User: The target is Protein HMF1 from Saccharomycetales: MKQVTWEQVGQKFNPILSPAYISNGLVLSSGSVGVRSDGVVAETAAEQTTLAIENMKTVLEKSGSNLNKVVKVLLFITDEKDSKVVNEVYHKYFPHSPARSCVIVKFPSTSLKVELECVAEVV

The starting antibody Fv, numbered sequentially along each chain, is: VH: QVQLVQSGAEVKKPGASVKVSCKAFGYTFTGGSIHWVRQAPGQGLEWVGWINPELPMENYAQKFQGRVTMTRDTSISTAYMELSRLRSDDTAVYYCARYALGKKASVIWGQGTMVTVSS VL: DIQMTQSPSSVSASVGDRVTIACRASESVYKYLNWYQQRPGKAPQLLIYAATSLRSGVPSRFSGSGSGTDFTLTINSLQPEDFATYYCQQTLSVPMTFGGGTKLEIK

Predicted starting complex, target first:
Amino acid sequence: MKQVTWEQVGQKFNPILSPAYISNGLVLSSGSVGVRSDGVVAETAAEQTTLAIENMKTVLEKSGSNLNKVVKVLLFITDEKDSKVVNEVYHKYFPHSPARSCVIVKFPSTSLKVELECVAEVV
Amino acid sequence: QVQLVQSGAEVKKPGASVKVSCKAFGYTFTGGSIHWVRQAPGQGLEWVGWINPELPMENYAQKFQGRVTMTRDTSISTAYMELSRLRSDDTAVYYCARYALGKKASVIWGQGTMVTVSS
Amino acid sequence: DIQMTQSPSSVSASVGDRVTIACRASESVYKYLNWYQQRPGKAPQLLIYAATSLRSGVPSRFSGSGSGTDFTLTINSLQPEDFATYYCQQTLSVPMTFGGGTKLEIK
Repeated sequence: MKQVTWEQVGQKFNPILSPAYISNGLVLSSGSVGVRSDGVVAETAAEQTTLAIENMKTVLEKSGSNLNKVVKVLLFITDEKDSKVVNEVYHKYFPHSPARSCVIVKFPSTSLKVELECVAEVV
Repeated sequence: QVQLVQSGAEVKKPGASVKVSCKAFGYTFTGGSIHWVRQAPGQGLEWVGWINPELPMENYAQKFQGRVTMTRDTSISTAYMELSRLRSDDTAVYYCARYALGKKASVIWGQGTMVTVSS
Repeated sequence: DIQMTQSPSSVSASVGDRVTIACRASESVYKYLNWYQQRPGKAPQLLIYAATSLRSGVPSRFSGSGSGTDFTLTINSLQPEDFATYYCQQTLSVPMTFGGGTKLEIK
């Protein structure tokens, strides 16, 4: 197995977790959230979904994969009323419909509305 | 109204460290992100990095990687920037600034903290 | 890193003049561009965010235009309090680089 490092994805070192691991031809990613490059969390669930998936895309690309190779997603949202708008954004990025669970959760941060993690095949 | 108040001026010798504080007044600290920007005497603005006060997320300019640490204490609405292994060219005013997005996107600046590094 | 180039580096003008300040990014920053005013001895203050949006409380004589790589700050009918240094900053990607500044001096 091979660790993907925070340096490889252009982020600050965190000793608790990695952005991804590569094992047996699979990339197993940590959750991505809808934070902008200026450190501000986006306002709406739709914006957060777009940014979270774009942030995930960066991790996958630095791990030798891409969004088209995603086979499994865990989707976390905080409000079932956001489900429609989140799925509308999600489907544009995942038209191949990977396996997915979606769960209603509470995050440590009250500003977060959406988080995704995935499993993808190495290209 | 958002207000950021920074700790007072510091005089340091080369090789030392400095820790500057930035306290938010009159509202919720956890919205937005806190950026640090420095300005050497007579020079322009130089971005150092940001920290999110609610999430365990931060990002530093490459030239400061390994020398800067940004932290926060949400219980007292305060962000910190520590710069180690100081050199004379670190002499500058260090500003904190709160970047917020939403209905009224804004950047609110602290008053600045002069850090002088001299033998 | 995205380089931000401001021009001119300084300008002399009289009260009542119209002044334009240019900012160019080395690659597209879309509309992720802020403008700041810094009076001598003071912290910078946000004037314009998202290239064209005035911050609440900023006089309407200030305007921003542009997108992509080329941006302009315009001050119509200069007032005595407008003599300061102006900075642009791209906010698209880390590091969040500033332009070199434009010092606006009284003629």

All structures and binding outcomes here are computer predictions, not measurements.

What does light-chain M96N do?

Reply: Met96 rests against target Ser37 and Asp38. The replacement comes out far ahead in the prediction and becomes the parent sequence. Asn96 still touches Asp38 and hydrogen-bonds to Ser37, whose hydroxyl probably prefers a compact polar partner.

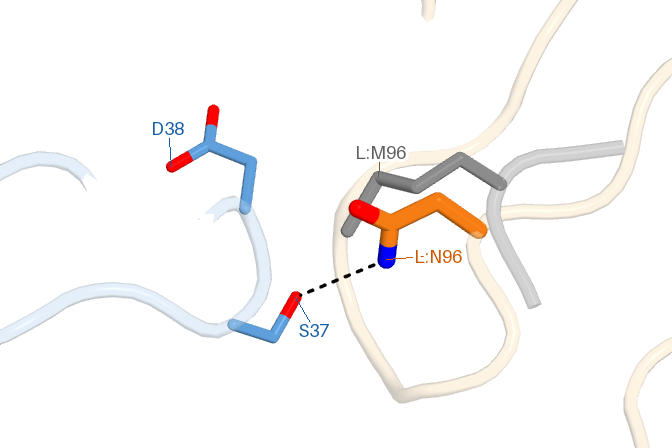
Light-chain M96N beside target Ser37 and Asp38, with the old side chain gray, the new orange and the target blue. Here and below, any dashes link polar atoms that lie close in one sampled model; the description keeps to bonds found in a majority of the models.

User: What about heavy-chain S33L and E54L with light-chain L92Q?

Reply: Ser33 hydrogen-bonds to target Asp38's backbone, Glu54 to target Ser109, Thr110 and Ser111, and Leu92's backbone to target Ser37. This step is computed to be highly unfavorable. No reliable structure emerges, but leucine side chains cannot supply hydrogen bonds.

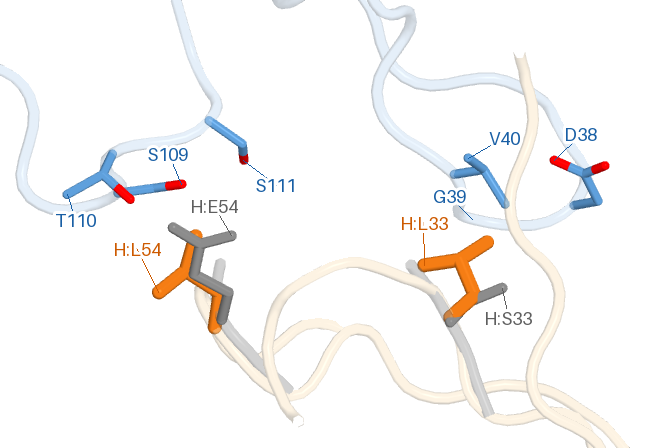
Heavy-chain E54L and S33L overlaid on the parent's pose, near target Asp38–Val40 and Ser109–Ser111.

User: And heavy-chain G31K, K103G and A105F?

Reply: Gly31 shares a backbone hydrogen bond with target Val41, Lys103 grazes target Glu43, and Ala105 has no stable contact. The calculation favors this set, making it the parent sequence. Lys31 hydrogen-bonds to target Thr110 and Ser111, and Gly103's backbone to Glu43. Phe105 lies against target Arg36, which loses heavy-chain Leu101 and light-chain Tyr32. Any of the replacements could account for the gain.

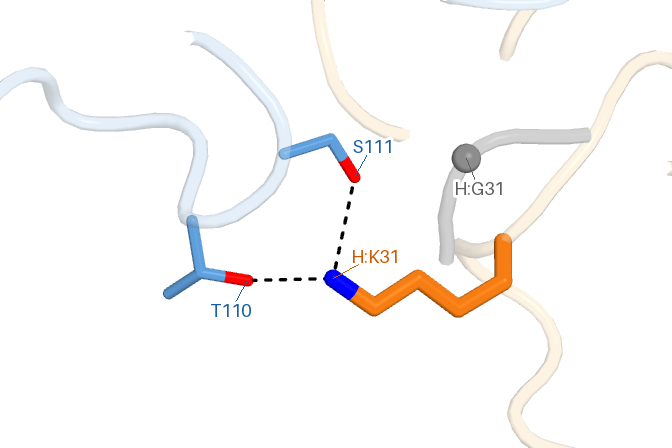
Heavy-chain G31K with target Thr110 and Ser111.

User: How do heavy-chain S33K and A100Y with light-chain N96Y fare?

Reply: Ser33 bonds to target Asp38's backbone, Ala100 brushes target Val40, and Asn96 bonds to target Ser37. The variant falls far behind in the prediction. Its placement is uncertain, though three larger side chains may crowd this target loop.

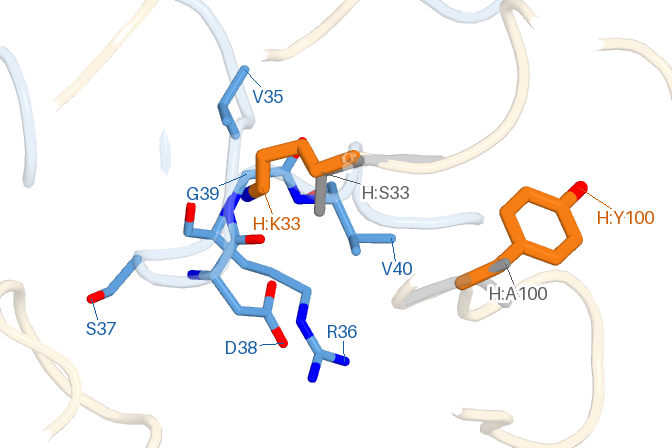
Heavy-chain S33K and A100Y overlaid on the parent's pose, near target Val35–Val40.

User: What of heavy-chain K31L, S33A and W50N?

Reply: Lys31 bonds to target Thr110 and Ser111, Ser33 bonds to target Asp38, and Trp50 covers target Ser37 through Gly39. Together the replacements are predicted to be very harmful. Asn50 bonds to the loop's backbone, but that probably cannot offset losing the broad ring and the hydrogen bonds from positions 31 and 33.

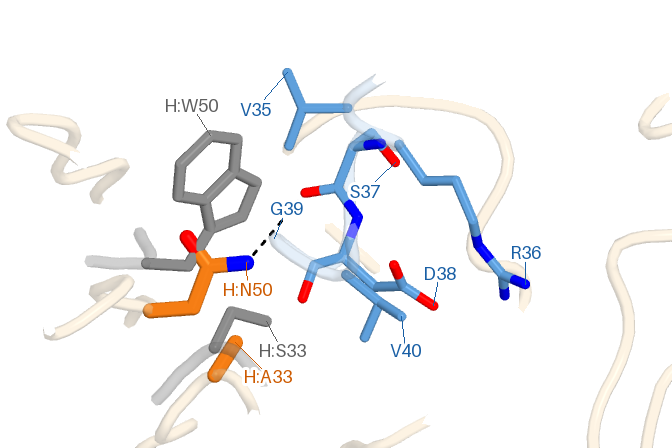
Heavy-chain W50N and S33A with target Val35–Val40.

User: And heavy-chain F105L with light-chain Y30S and R55Q?

Reply: Phe105 leans on target Arg36, while neither light-chain residue consistently reaches the target. This step comes out ahead in the prediction and is kept as the parent sequence. Leu105 only skims target Arg36 and Asp38, heavy-chain Leu101 regains Arg36, and Ser30 and Gln55 stay off the interface. These contacts do not clearly explain the gain.

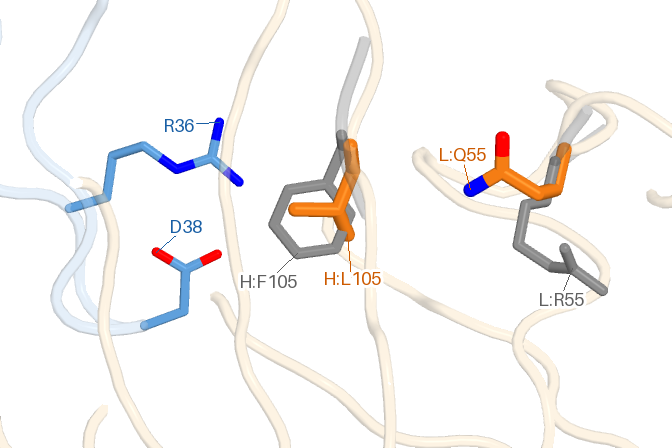
Heavy-chain F105L and light-chain R55Q, shown with target Arg36 and Asp38.

User: What happens with heavy-chain L55G, Y99R and G102N?

Reply: Leu55 nestles against target Val41 and Leu112. Tyr99 grazes target Asp38 and Val40, and Gly102 target Glu43. The calculation strongly disfavors the combination. Arg99 gains a salt bridge to Asp38 and Asn102 a hydrogen bond to Glu43, but losing Leu55's hydrophobic contacts and heavy-chain Lys31's bonds may outweigh both.

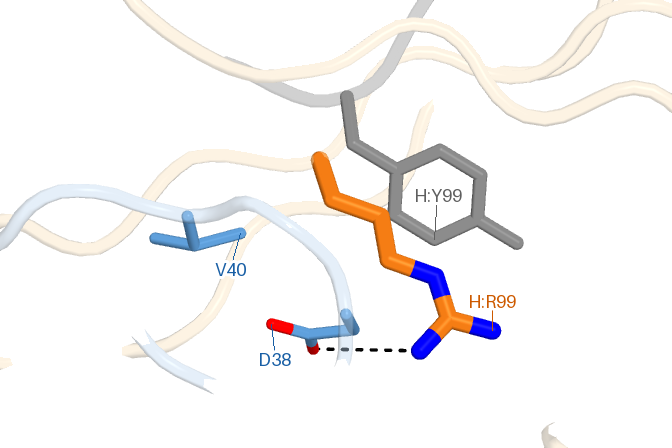
Heavy-chain Y99R with target Asp38 and Val40.

User: What about heavy-chain G32Y and L105Q with light-chain N96L?

Reply: Gly32 lightly touches target Gly39, Leu105 skims target Arg36 and Asp38, and Asn96 bonds to target Ser37. The result is computed to be very unfavorable. Tyr32 and Gln105 make no lasting contact, and Leu96 touches Ser37 without the hydrogen bond. That fits a polar preference at 96, although this step does not isolate it.

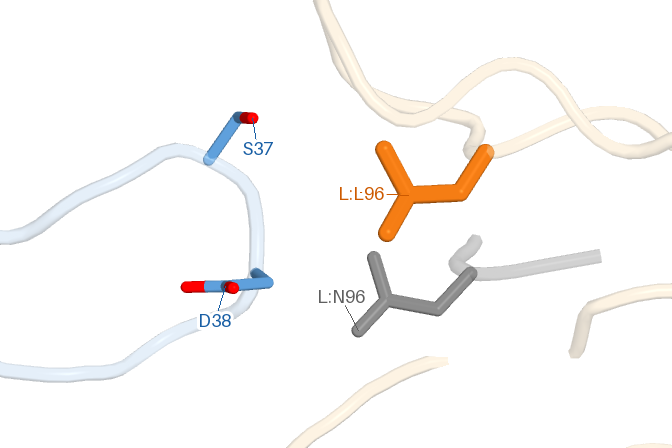
Light-chain N96L with target Ser37 and Asp38.

User: And heavy-chain P56G and L101S with light-chain N96H?

Reply: Pro56 has no regular contact, Leu101 lies across target Arg36, Val40 and Glu43, and Asn96 bonds to target Ser37. This variant comes out behind in the prediction. His96 preserves bonding to Ser37, so the cost may come from Ser101 barely reaching its neighbors, or from glycine loosening CDR-H2.

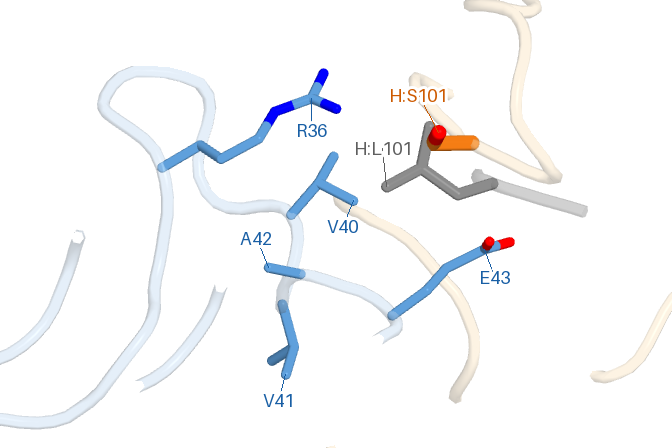
Heavy-chain L101S with target Arg36 and Val40–Glu43.

User: What does heavy-chain E54I do alone?

Reply: Glu54 hydrogen-bonds to the side chains of target Ser109, Thr110 and Ser111, and to the backbone of the latter two. The replacement is predicted to be highly harmful. Ile54 merely brushes target Pro108 and Ser109, and heavy-chain Lys31 also loses its bonds. This loop's hydroxyls and amides apparently need an acceptor such as carboxylate.

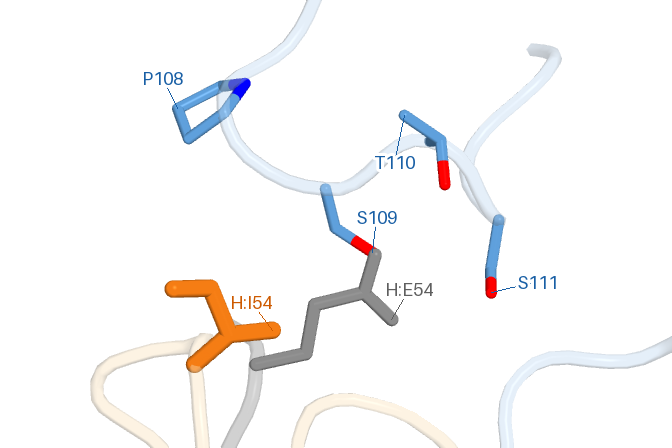
Heavy-chain E54I with target Pro108–Ser111.

User: How about heavy-chain N52R, E54V and G102L?

Reply: Asn52 bonds to target Gly39's backbone, Glu54 holds target Ser109 through Ser111, and Gly102 grazes target Glu43. The prediction puts this step far behind. Arg52 keeps the Gly39 bond and Leu102 remains peripheral, while Val54 only rests on Ser109. The missing glutamate network is a likely contributor.

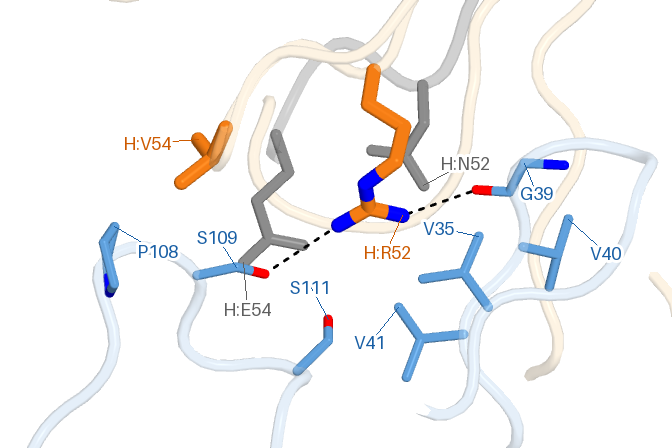
Heavy-chain E54V and N52R near target Gly39, Ser109 and Ser111.

User: And heavy-chain H35E, L55I and L101N?

Reply: His35 bonds to target Asp38's backbone, Leu55 contacts target Val41 and Leu112, and Leu101 spans target Arg36, Val40 and Glu43. The set is heavily disfavored by the calculation. Glu35 loses contact, possibly repelled by Asp38, while Ile55 and Asn101 make only glancing contacts. Their separate costs are unknown.

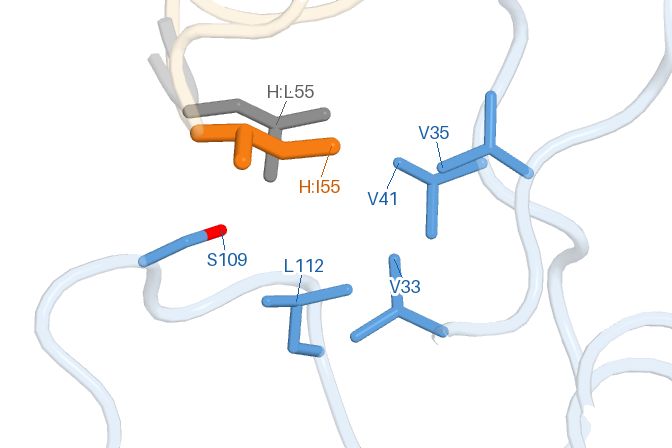
Heavy-chain L55I near target Val35, Val41, Ser109 and Leu112.

User: What about heavy-chain N52D?

Reply: Asn52 hydrogen-bonds to target Gly39's backbone. Aspartate there is computed to be strongly unfavorable, and no dependable structure results. It is similar in size, so the likely problem is losing the amide donor or adding negative charge near target Asp38.

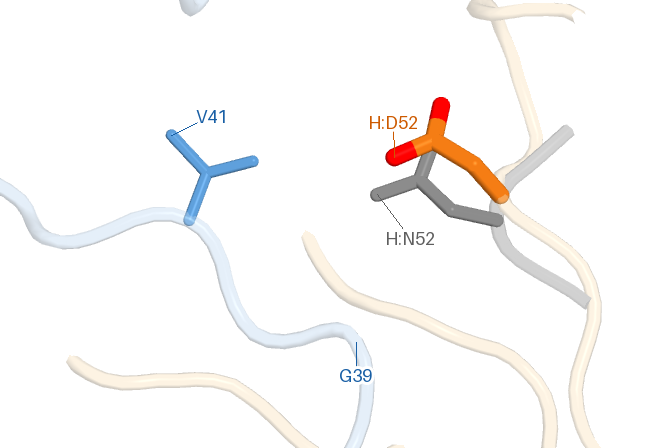
Heavy-chain N52D with target Gly39 and Val41.

User: And heavy-chain E54S?

Reply: Glu54 bonds across target Ser109, Thr110 and Ser111. Serine comes out far behind in the prediction. It bonds to Ser111 and, through its own backbone, to Ser109, but misses Thr110, and heavy-chain Lys31's bonds disappear. Polarity alone seems insufficient without glutamate's reach and charge.

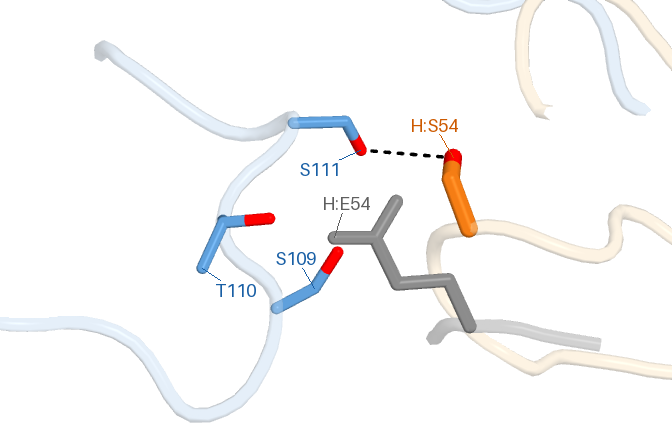
Heavy-chain E54S with target Ser109–Ser111.

User: Which design ranks highest overall?

Reply: The parent sequence from the sixth step does, far ahead of the start in predicted binding. It carries heavy-chain G31K, K103G and A105L, and light-chain Y30S, R55Q and M96N: VH: QVQLVQSGAEVKKPGASVKVSCKAFGYTFTKGSIHWVRQAPGQGLEWVGWINPELPMENYAQKFQGRVTMTRDTSISTAYMELSRLRSDDTAVYYCARYALGGKLSVIWGQGTMVTVSS VL: DIQMTQSPSSVSASVGDRVTIACRASESVSKYLNWYQQRPGKAPQLLIYAATSLQSGVPSRFSGSGSGTDFTLTINSLQPEDFATYYCQQTLSVPNTFGGGTKLEIK

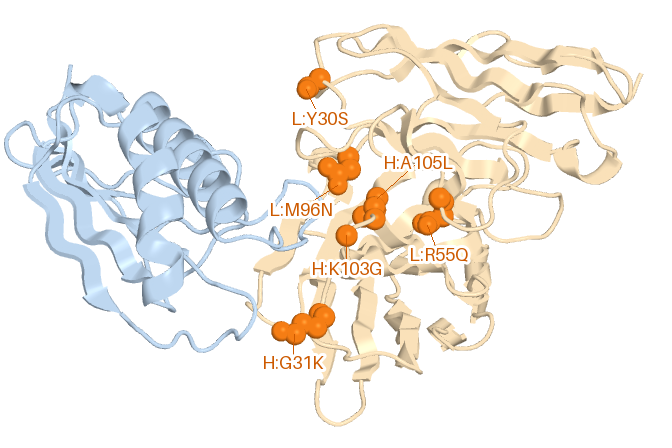
The whole final complex, target pale blue and binder pale orange, with side chains that differ from the start as orange spheres.

User: What does this target want from a binder?

Reply: The predictions favor hydrogen bonds to two target loops. For Ser37 through Gly39, that means a compact polar asparagine at light-chain 96, alongside heavy-chain Ser33, His35, aromatic Trp50 and neutral Asn52. For target Ser109 through Ser111, it means heavy-chain Glu54, probably supported by Lys31. Heavy-chain Leu55 and Leu101 add nonpolar contact around target Val40, Val41 and Leu112.

The clearest evidence concerns light-chain 96 and heavy-chain 52 and 54, each changed alone. The calculations argue against making Asn52 acidic, or making Glu54 shorter or hydrophobic. Combined replacements also suggest avoiding bulk at heavy-chain 33 and trimming of Trp50, Leu55 or Leu101.